# Editing a helical minibinder against a polyketide cyclase

The surface this binder covers on its target, a polyketide cyclase from Chloroflexota, combines an N-terminal helix, loops bearing tryptophans, and a nearby arginine. It offers mostly nonpolar side chains, with some positive charge beside them. All structures and outcomes here are computational predictions, and none has been tested in the laboratory.

Target sequence: MYHFIVKKIIKQGFRDLSAGDYEAVLKRFARDIHFVFEGQHALGSELHSLDAVRLWFQRVLRIFPGLKFNVVQIVVSGWPWNTVVVSRLQVNAVLKNGQPYQNSLIQIVRLRWGRVVDDYLLENIQKLSAALAQQAQSGIDEAVATPICD

Starting binder sequence: MRRRREMEEELEREFEEFERALEELVEEMAERGFSDDEIFDIVLLLMRRGYRYLKRRLRRMMRRR

The binder has 65 residues and meets the target with two helices. On the first, Phe15 rests against the target's Trp79, while Leu22 and Glu23 touch the target's Met1. On the second, Phe40, Val43, Leu44, Met47, Arg48 and Tyr51 line the interface, and Asp36, Asp37 and Asp41 pair with the target's Lys8 and Arg28. Every edit is in the binder, and each mutant is compared with the parent sequence, meaning the best design so far.

## The nonpolar face and its surroundings

F15E with L44W is predicted to be severely damaging. In the parent sequence, Phe15 contacts the target's Trp79 and Leu44 its Trp113, but the mutant cannot be placed reliably on the target. Glutamate replaces a nonpolar ring with a charge, and tryptophan needs much more room than leucine. Either could be responsible.

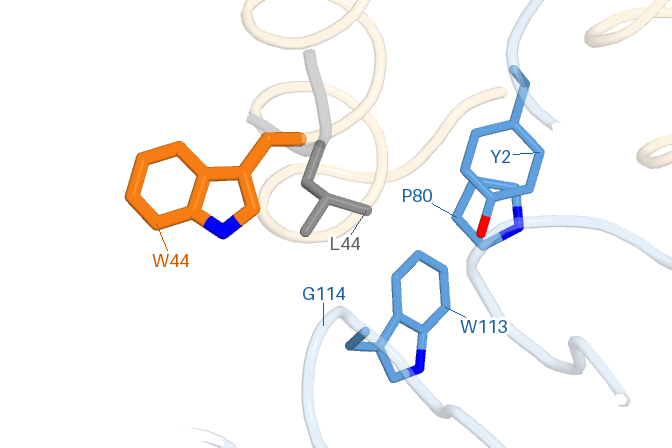
L44W near the target's Tyr2, Pro80, Trp113 and Gly114, with the old side chain gray, the new one orange and target residues blue. In every panel, a dashed line is a polar contact in that particular model; a bond that most other predictions lack is treated as absent in the text.

E12Q is predicted to be neutral. Neither glutamate nor glutamine at this first-helix position keeps in contact with the target, so removing the charge seems to matter little.

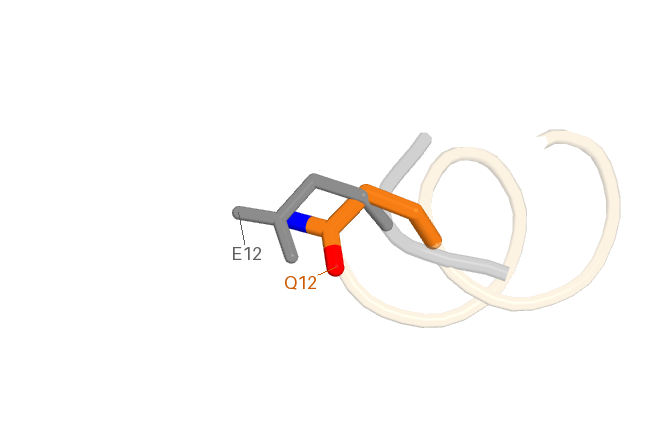
E12Q, with no target residue close enough to be drawn.

The mutant carrying F40I and L44N ranks far worse. The binder's Phe40 lies against the target's Ile5, Val6, Ile9, Arg28 and Gly114, with Leu44 on Trp113 nearby, and after the edits no dependable binding arrangement emerges. Isoleucine is smaller than phenylalanine and branches close to the backbone, while asparagine brings a polar amide to a nonpolar contact. Together they plausibly disrupt the packing of the second helix.

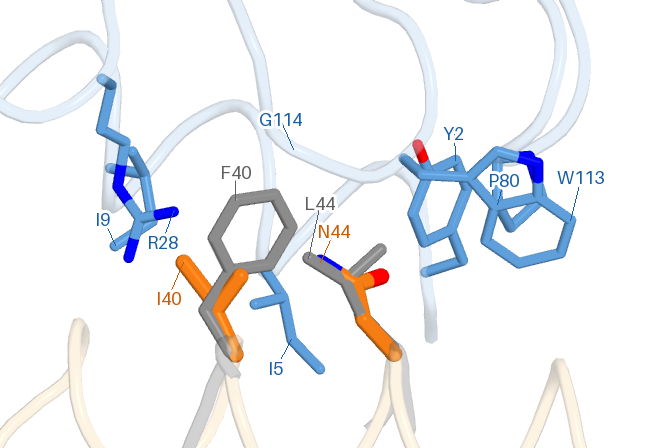
F40I and L44N, laid onto the parent's pose, beside the target's Tyr2, Ile5, Ile9, Arg28 and Trp113.

D41I with M47V is predicted to be very harmful. In the parent sequence, Asp41 forms a salt bridge with the target's Arg28, and Met47 reaches its Tyr2 and Pro80. The mutant's position on the target is uncertain. Isoleucine cannot pair with a charge and valine has less reach than methionine, but their effects cannot be separated here.

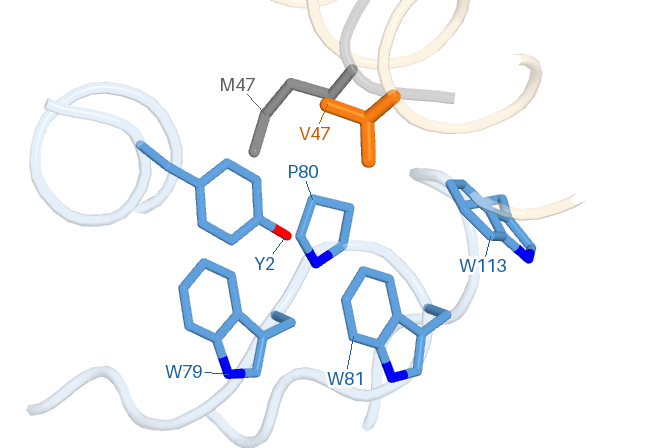
M47V near the target's Tyr2, Trp79, Pro80, Trp81 and Trp113.

I39A with R48Y is predicted to be tolerated. The binder's Ile39 has no lasting target contact, and alanine only grazes the target's Ile5. Tyr48 lies against the target's Trp113 as Arg48 does, perhaps because both have a flat group to set against a ring. The binder's Glu12 and Phe15 gain contacts on the loop holding the target's Trp79 and Trp81, while its Val43 leaves Ile5, with no net benefit.

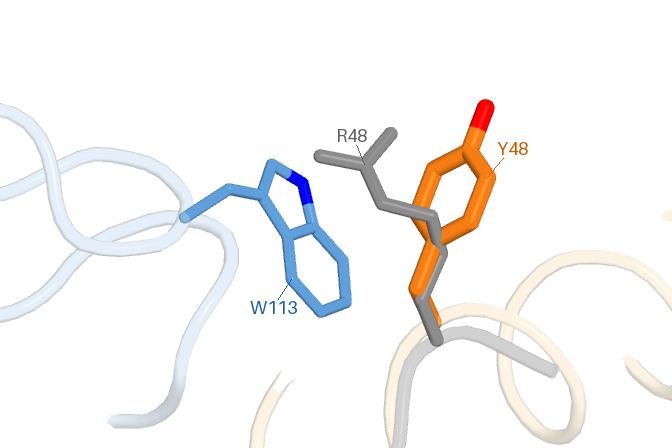
R48Y beside the target's Trp113.

R13A is predicted to be harmless. This first-helix position makes no persistent contact with the target before or after the edit, and alanine suits a helix well.

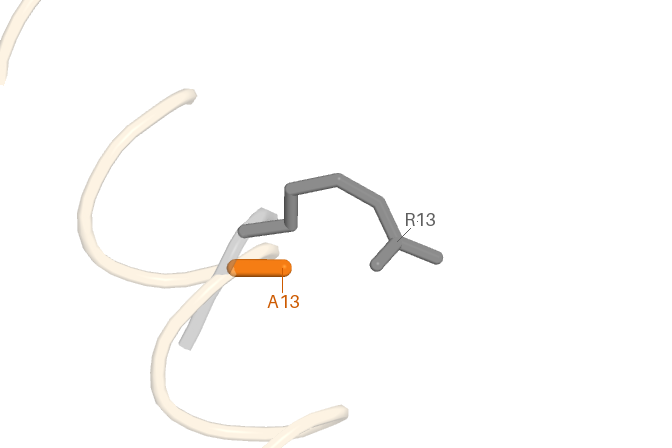
R13A, with no target residue near enough to appear.

## Around the target's Trp79 loop

Combining F15Y and E23I gives a mutant that ranks worse. Tyr15 fails to keep the contact that Phe15 makes with the target's Trp79, and Ile23 only brushes the target's Met1, which Glu23 rests against. Tyrosine differs from phenylalanine by just a hydroxyl, but that group may be awkward in nonpolar surroundings. Since both contacts weaken, neither edit can take the blame alone.

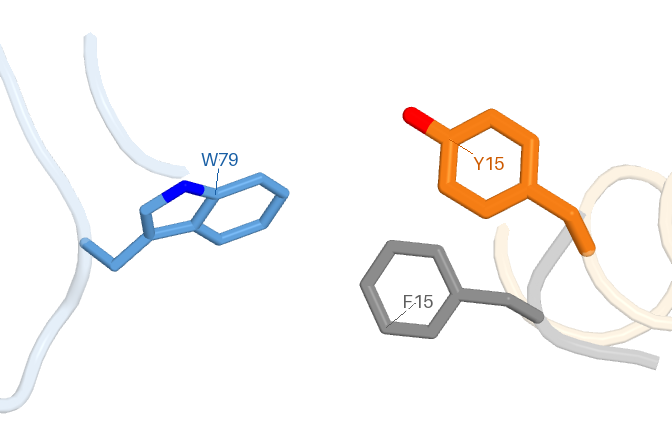
F15Y beside the target's Trp79.

E24P with M47F is predicted to be beneficial. Phe47 touches the target's Tyr2 and Pro80 just as Met47 does, and its broad, rigid ring may fit these cyclic side chains better. Position 24 stays clear of the target, although proline can bend a helix and could act indirectly. The first helix does change its contacts: Glu12 and Glu16 now meet the target's Trp79 and Phe15 gains its Trp81, while Leu22 leaves its Met1. The credit belongs to the pair, and both edits enter the parent sequence.

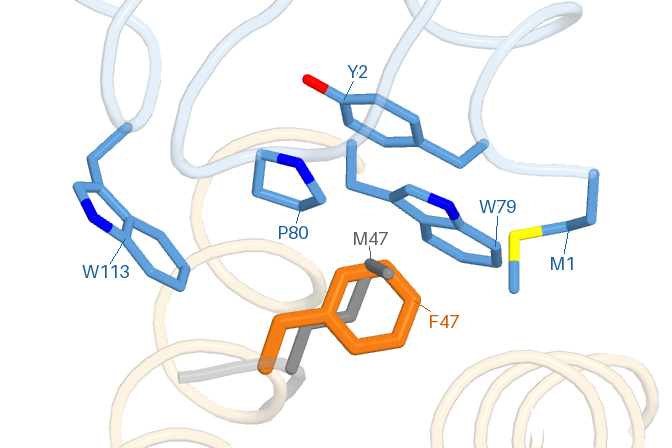
M47F among the target's Met1, Tyr2, Trp79, Pro80 and Trp113.

In this new background, E12Q is predicted to be neutral. Glu12 now lies against the target's Trp79, and glutamine keeps that contact while adding a hydrogen bond. The binder's Phe15 gains the target's Tyr2 and Pro80, and Phe40 also gains Tyr2, but Phe47 loses Tyr2 and Glu23 loses Met1. An extra hydrogen bond does not by itself make a better design, and the parent sequence keeps Glu12.

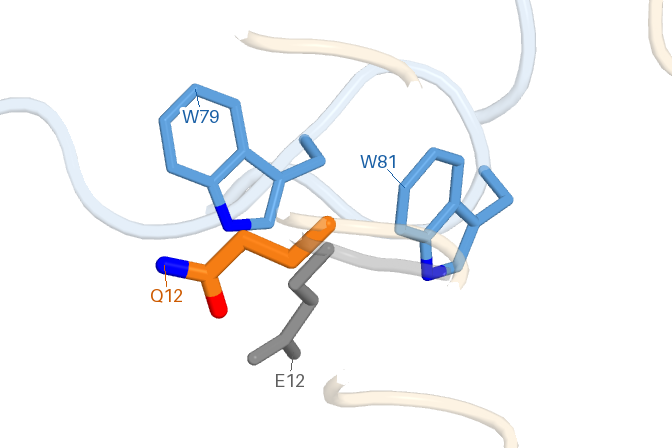
E12Q beside the target's Trp79 and Trp81.

## The second helix along the target's Arg28 and Trp113

D41E with R48Y is predicted to be harmless. Glu41 preserves the salt bridge to the target's Arg28 despite its longer side chain, and Tyr48 again takes over arginine's contact with the target's Trp113. The binder's Phe47 also reaches Trp113. Both edited positions retain their roles, which may be why the ranking hardly moves.

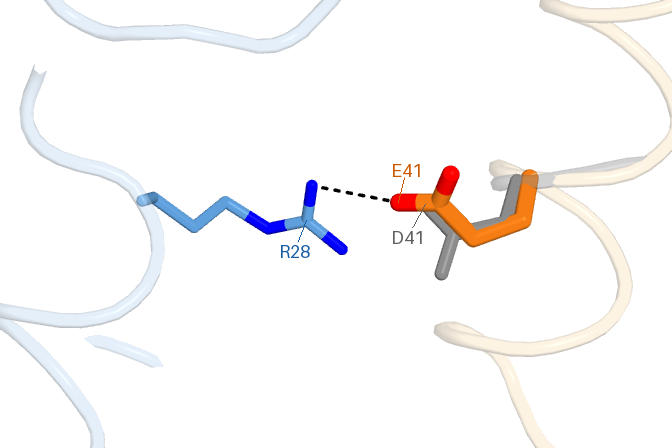
D41E beside the target's Arg28.

E23L with Y51F is predicted to be tolerated. Leu23 rests on the target's Met1 as glutamate does, and Phe51 keeps tyrosine's contacts with its Trp81 and Trp113, suggesting that the hydroxyl is dispensable. The binder's Phe47 trades the target's Tyr2 for Trp113. Neither this pair nor the previous one is carried forward.

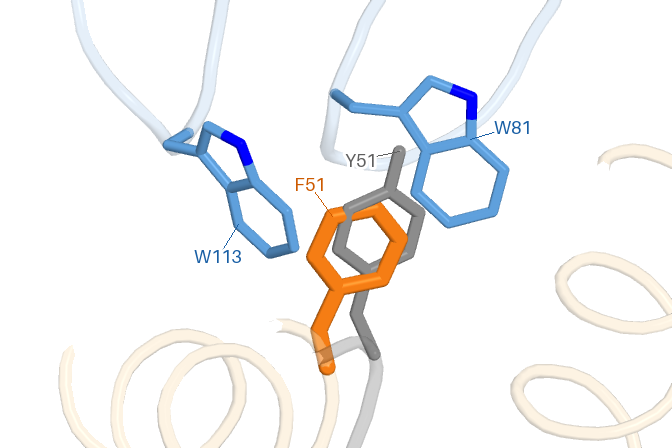
Y51F beside the target's Trp81 and Trp113.

## The target's N-terminal helix

E19Y is predicted to be deleterious. In the parent sequence, the binder's Glu19 lies against the target's Met1 and hydrogen-bonds to the backbone of Met1 and Tyr2. Tyrosine touches both residues but loses those bonds. Backbone NH groups at the start of a helix lack their usual partners, so a carboxylate probably suits this spot better than a ring. The binder's Phe40 gains the target's Tyr2, but Val26, Asp36 and Phe47 lose their packing against Ile5, Lys8 and Tyr2, respectively.

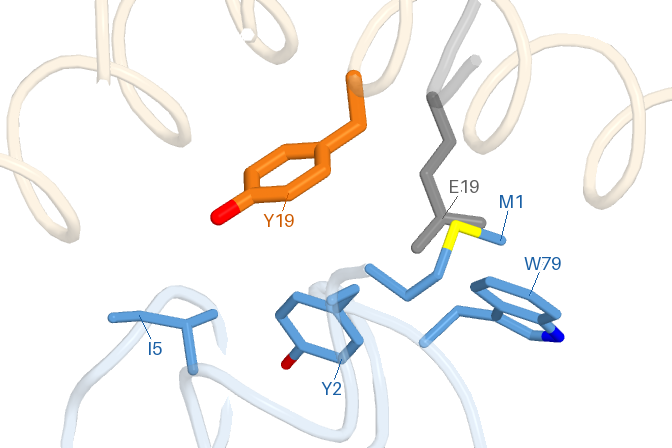
E19Y near the target's Met1, Tyr2, Ile5 and Trp79.

L11V with E19W ranks far worse. Val11 still touches the target's Trp81, as leucine does. Trp19 lies against the target's Met1 and Ile5 without glutamate's backbone hydrogen bonds, and again the binder's Val26 leaves Ile5 and its Phe47 leaves Tyr2. The resemblance to E19Y suggests that nonpolar bulk is a poor substitute for those bonds, though the shorter side chain at position 11 may add to the cost.

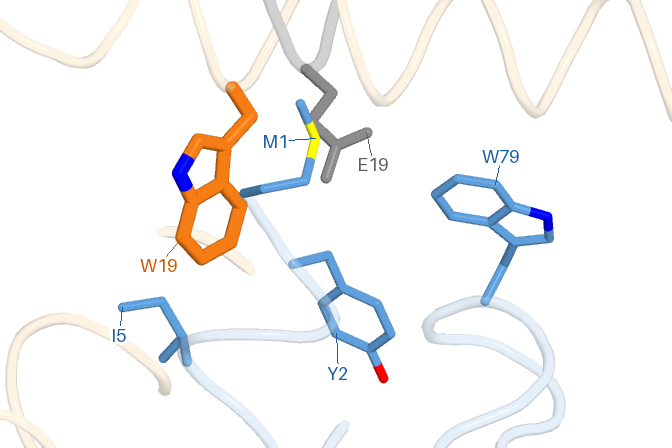
E19W near the target's Met1, Tyr2, Ile5 and Trp79.

F40L is predicted to be advantageous. Leucine keeps phenylalanine's contacts with the target's Ile5 and Ile9, gives up Val6, Arg28 and Gly114, and adds Tyr2. Elsewhere, the binder's Glu12 gains a hydrogen bond to the target's Trp79 and Phe15 gains Tyr2 and Pro80, while Phe47 leaves those same residues and Val26 leaves Ile5. A smaller nonpolar side chain may let the binder settle more comfortably. The earlier isoleucine at this position came with L44N, so it does not show that size alone is a problem. Here the edit is isolated, and it joins the parent sequence.

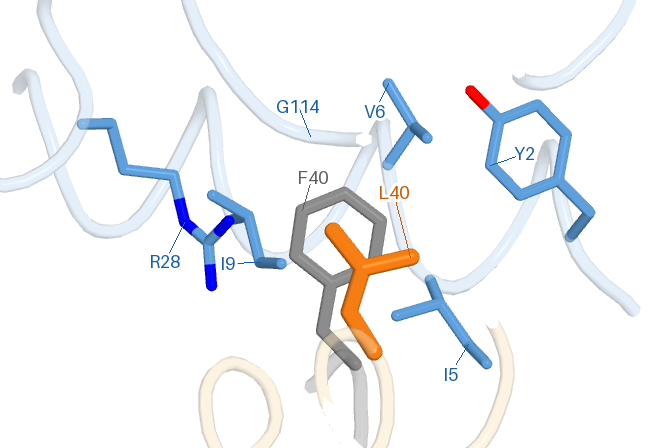
F40L among the target's Tyr2, Ile5, Val6, Ile9, Arg28 and Gly114.

## The binder's aromatic contacts and their neighbors

E23L with F47L is predicted to be strongly deleterious. Leu23 makes fuller contact with the target's Met1 than glutamate now does. However, Phe47 sits against the target's Trp113, whereas Leu47 only skims Trp113 and Pro80. The binder's Asp37 loses its backbone hydrogen bond to the target's Arg28, and Asp36 leaves Ile9. New contacts from Glu19 to the target's Tyr2, Asp37 to Ile9 and Tyr51 to Trp81 do not compensate. Because E23L is tolerated in an earlier pair, the loss of the ring is the likelier cause, although the background differs.

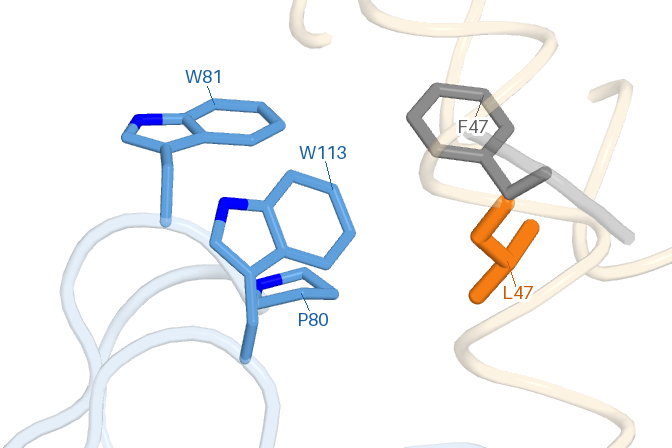
F47L near the target's Pro80, Trp81 and Trp113.

F15A with D37A is predicted to be harmful. The binder's Phe15 spans the target's Tyr2, Trp79, Pro80 and Trp81, and alanine retains only the tryptophans. Ala37 just brushes the target's Ile9 and Arg28, without the salt bridge and backbone hydrogen bond that Asp37 makes to Arg28. The binder's Glu12 loses its hydrogen bond to Trp79 and its contact with Trp81, and Asp36 leaves Ile9, although Glu19 and Phe47 pick up contacts on the Trp79 loop. Lost packing and lost charge pairing could both contribute.

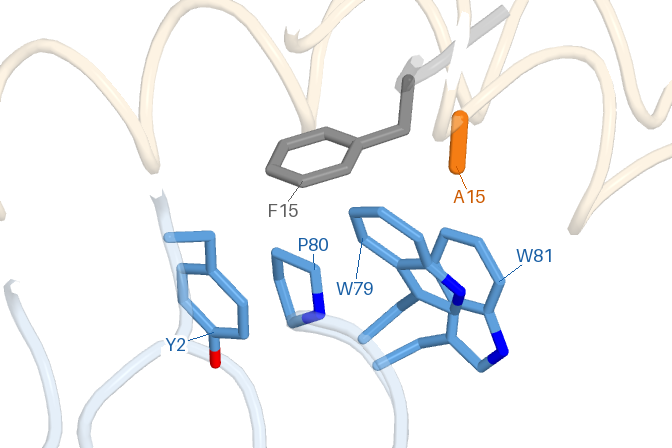
F15A near the target's Tyr2, Trp79, Pro80 and Trp81.

## The whole interface

The best design carries E24P, F40L and M47F. It ranks far better than the starting sequence, and its interface is predicted with confidence.

Final binder sequence: MRRRREMEEELEREFEEFERALEPLVEEMAERGFSDDEILDIVLLLFRRGYRYLKRRLRRMMRRR

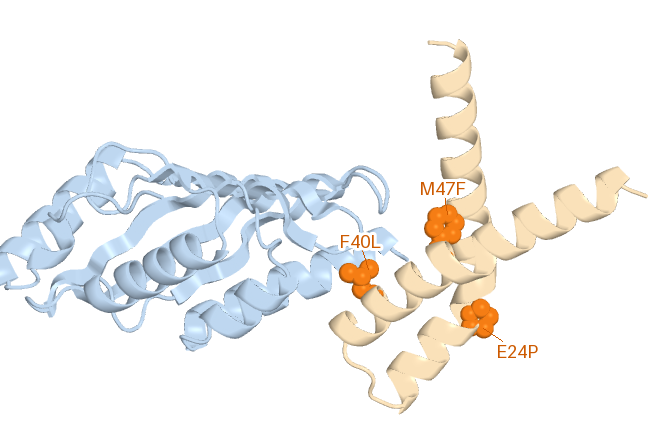
The final complex, with the target pale blue, the binder pale orange and the side chains that differ from the start shown as orange spheres.

The predictions favor a closely fitted nonpolar center on the binder. Phe15 covers the target's Tyr2 and its Trp79 to Trp81 loop, Leu40 fits against Tyr2, Ile5 and Ile9, Leu44 meets Tyr2, Pro80 and Trp113, and Phe47 rests on Trp113. Leucine outranks phenylalanine at position 40 in a direct comparison. The support for Phe15, Leu44 and Phe47 comes from paired edits, as does that for Pro24, whose own contribution is unknown.

Around this center, the predictions favor acidic binder residues: Glu19 for the backbone of the target's Met1 and Tyr2, and Asp37 with aspartate or glutamate at 41 for its Arg28. Asp36, never edited, pairs with the target's Lys8. Binder positions 12, 13, 23, 39, 48 and 51 accept at least some substitutions without a predicted gain. The changes to avoid, most of them seen only in pairs, are aromatic rings at 19, replacement of Phe15, polar or bulky residues at 44, smaller aliphatic side chains at 47, and removal of the charges facing the target's Arg28.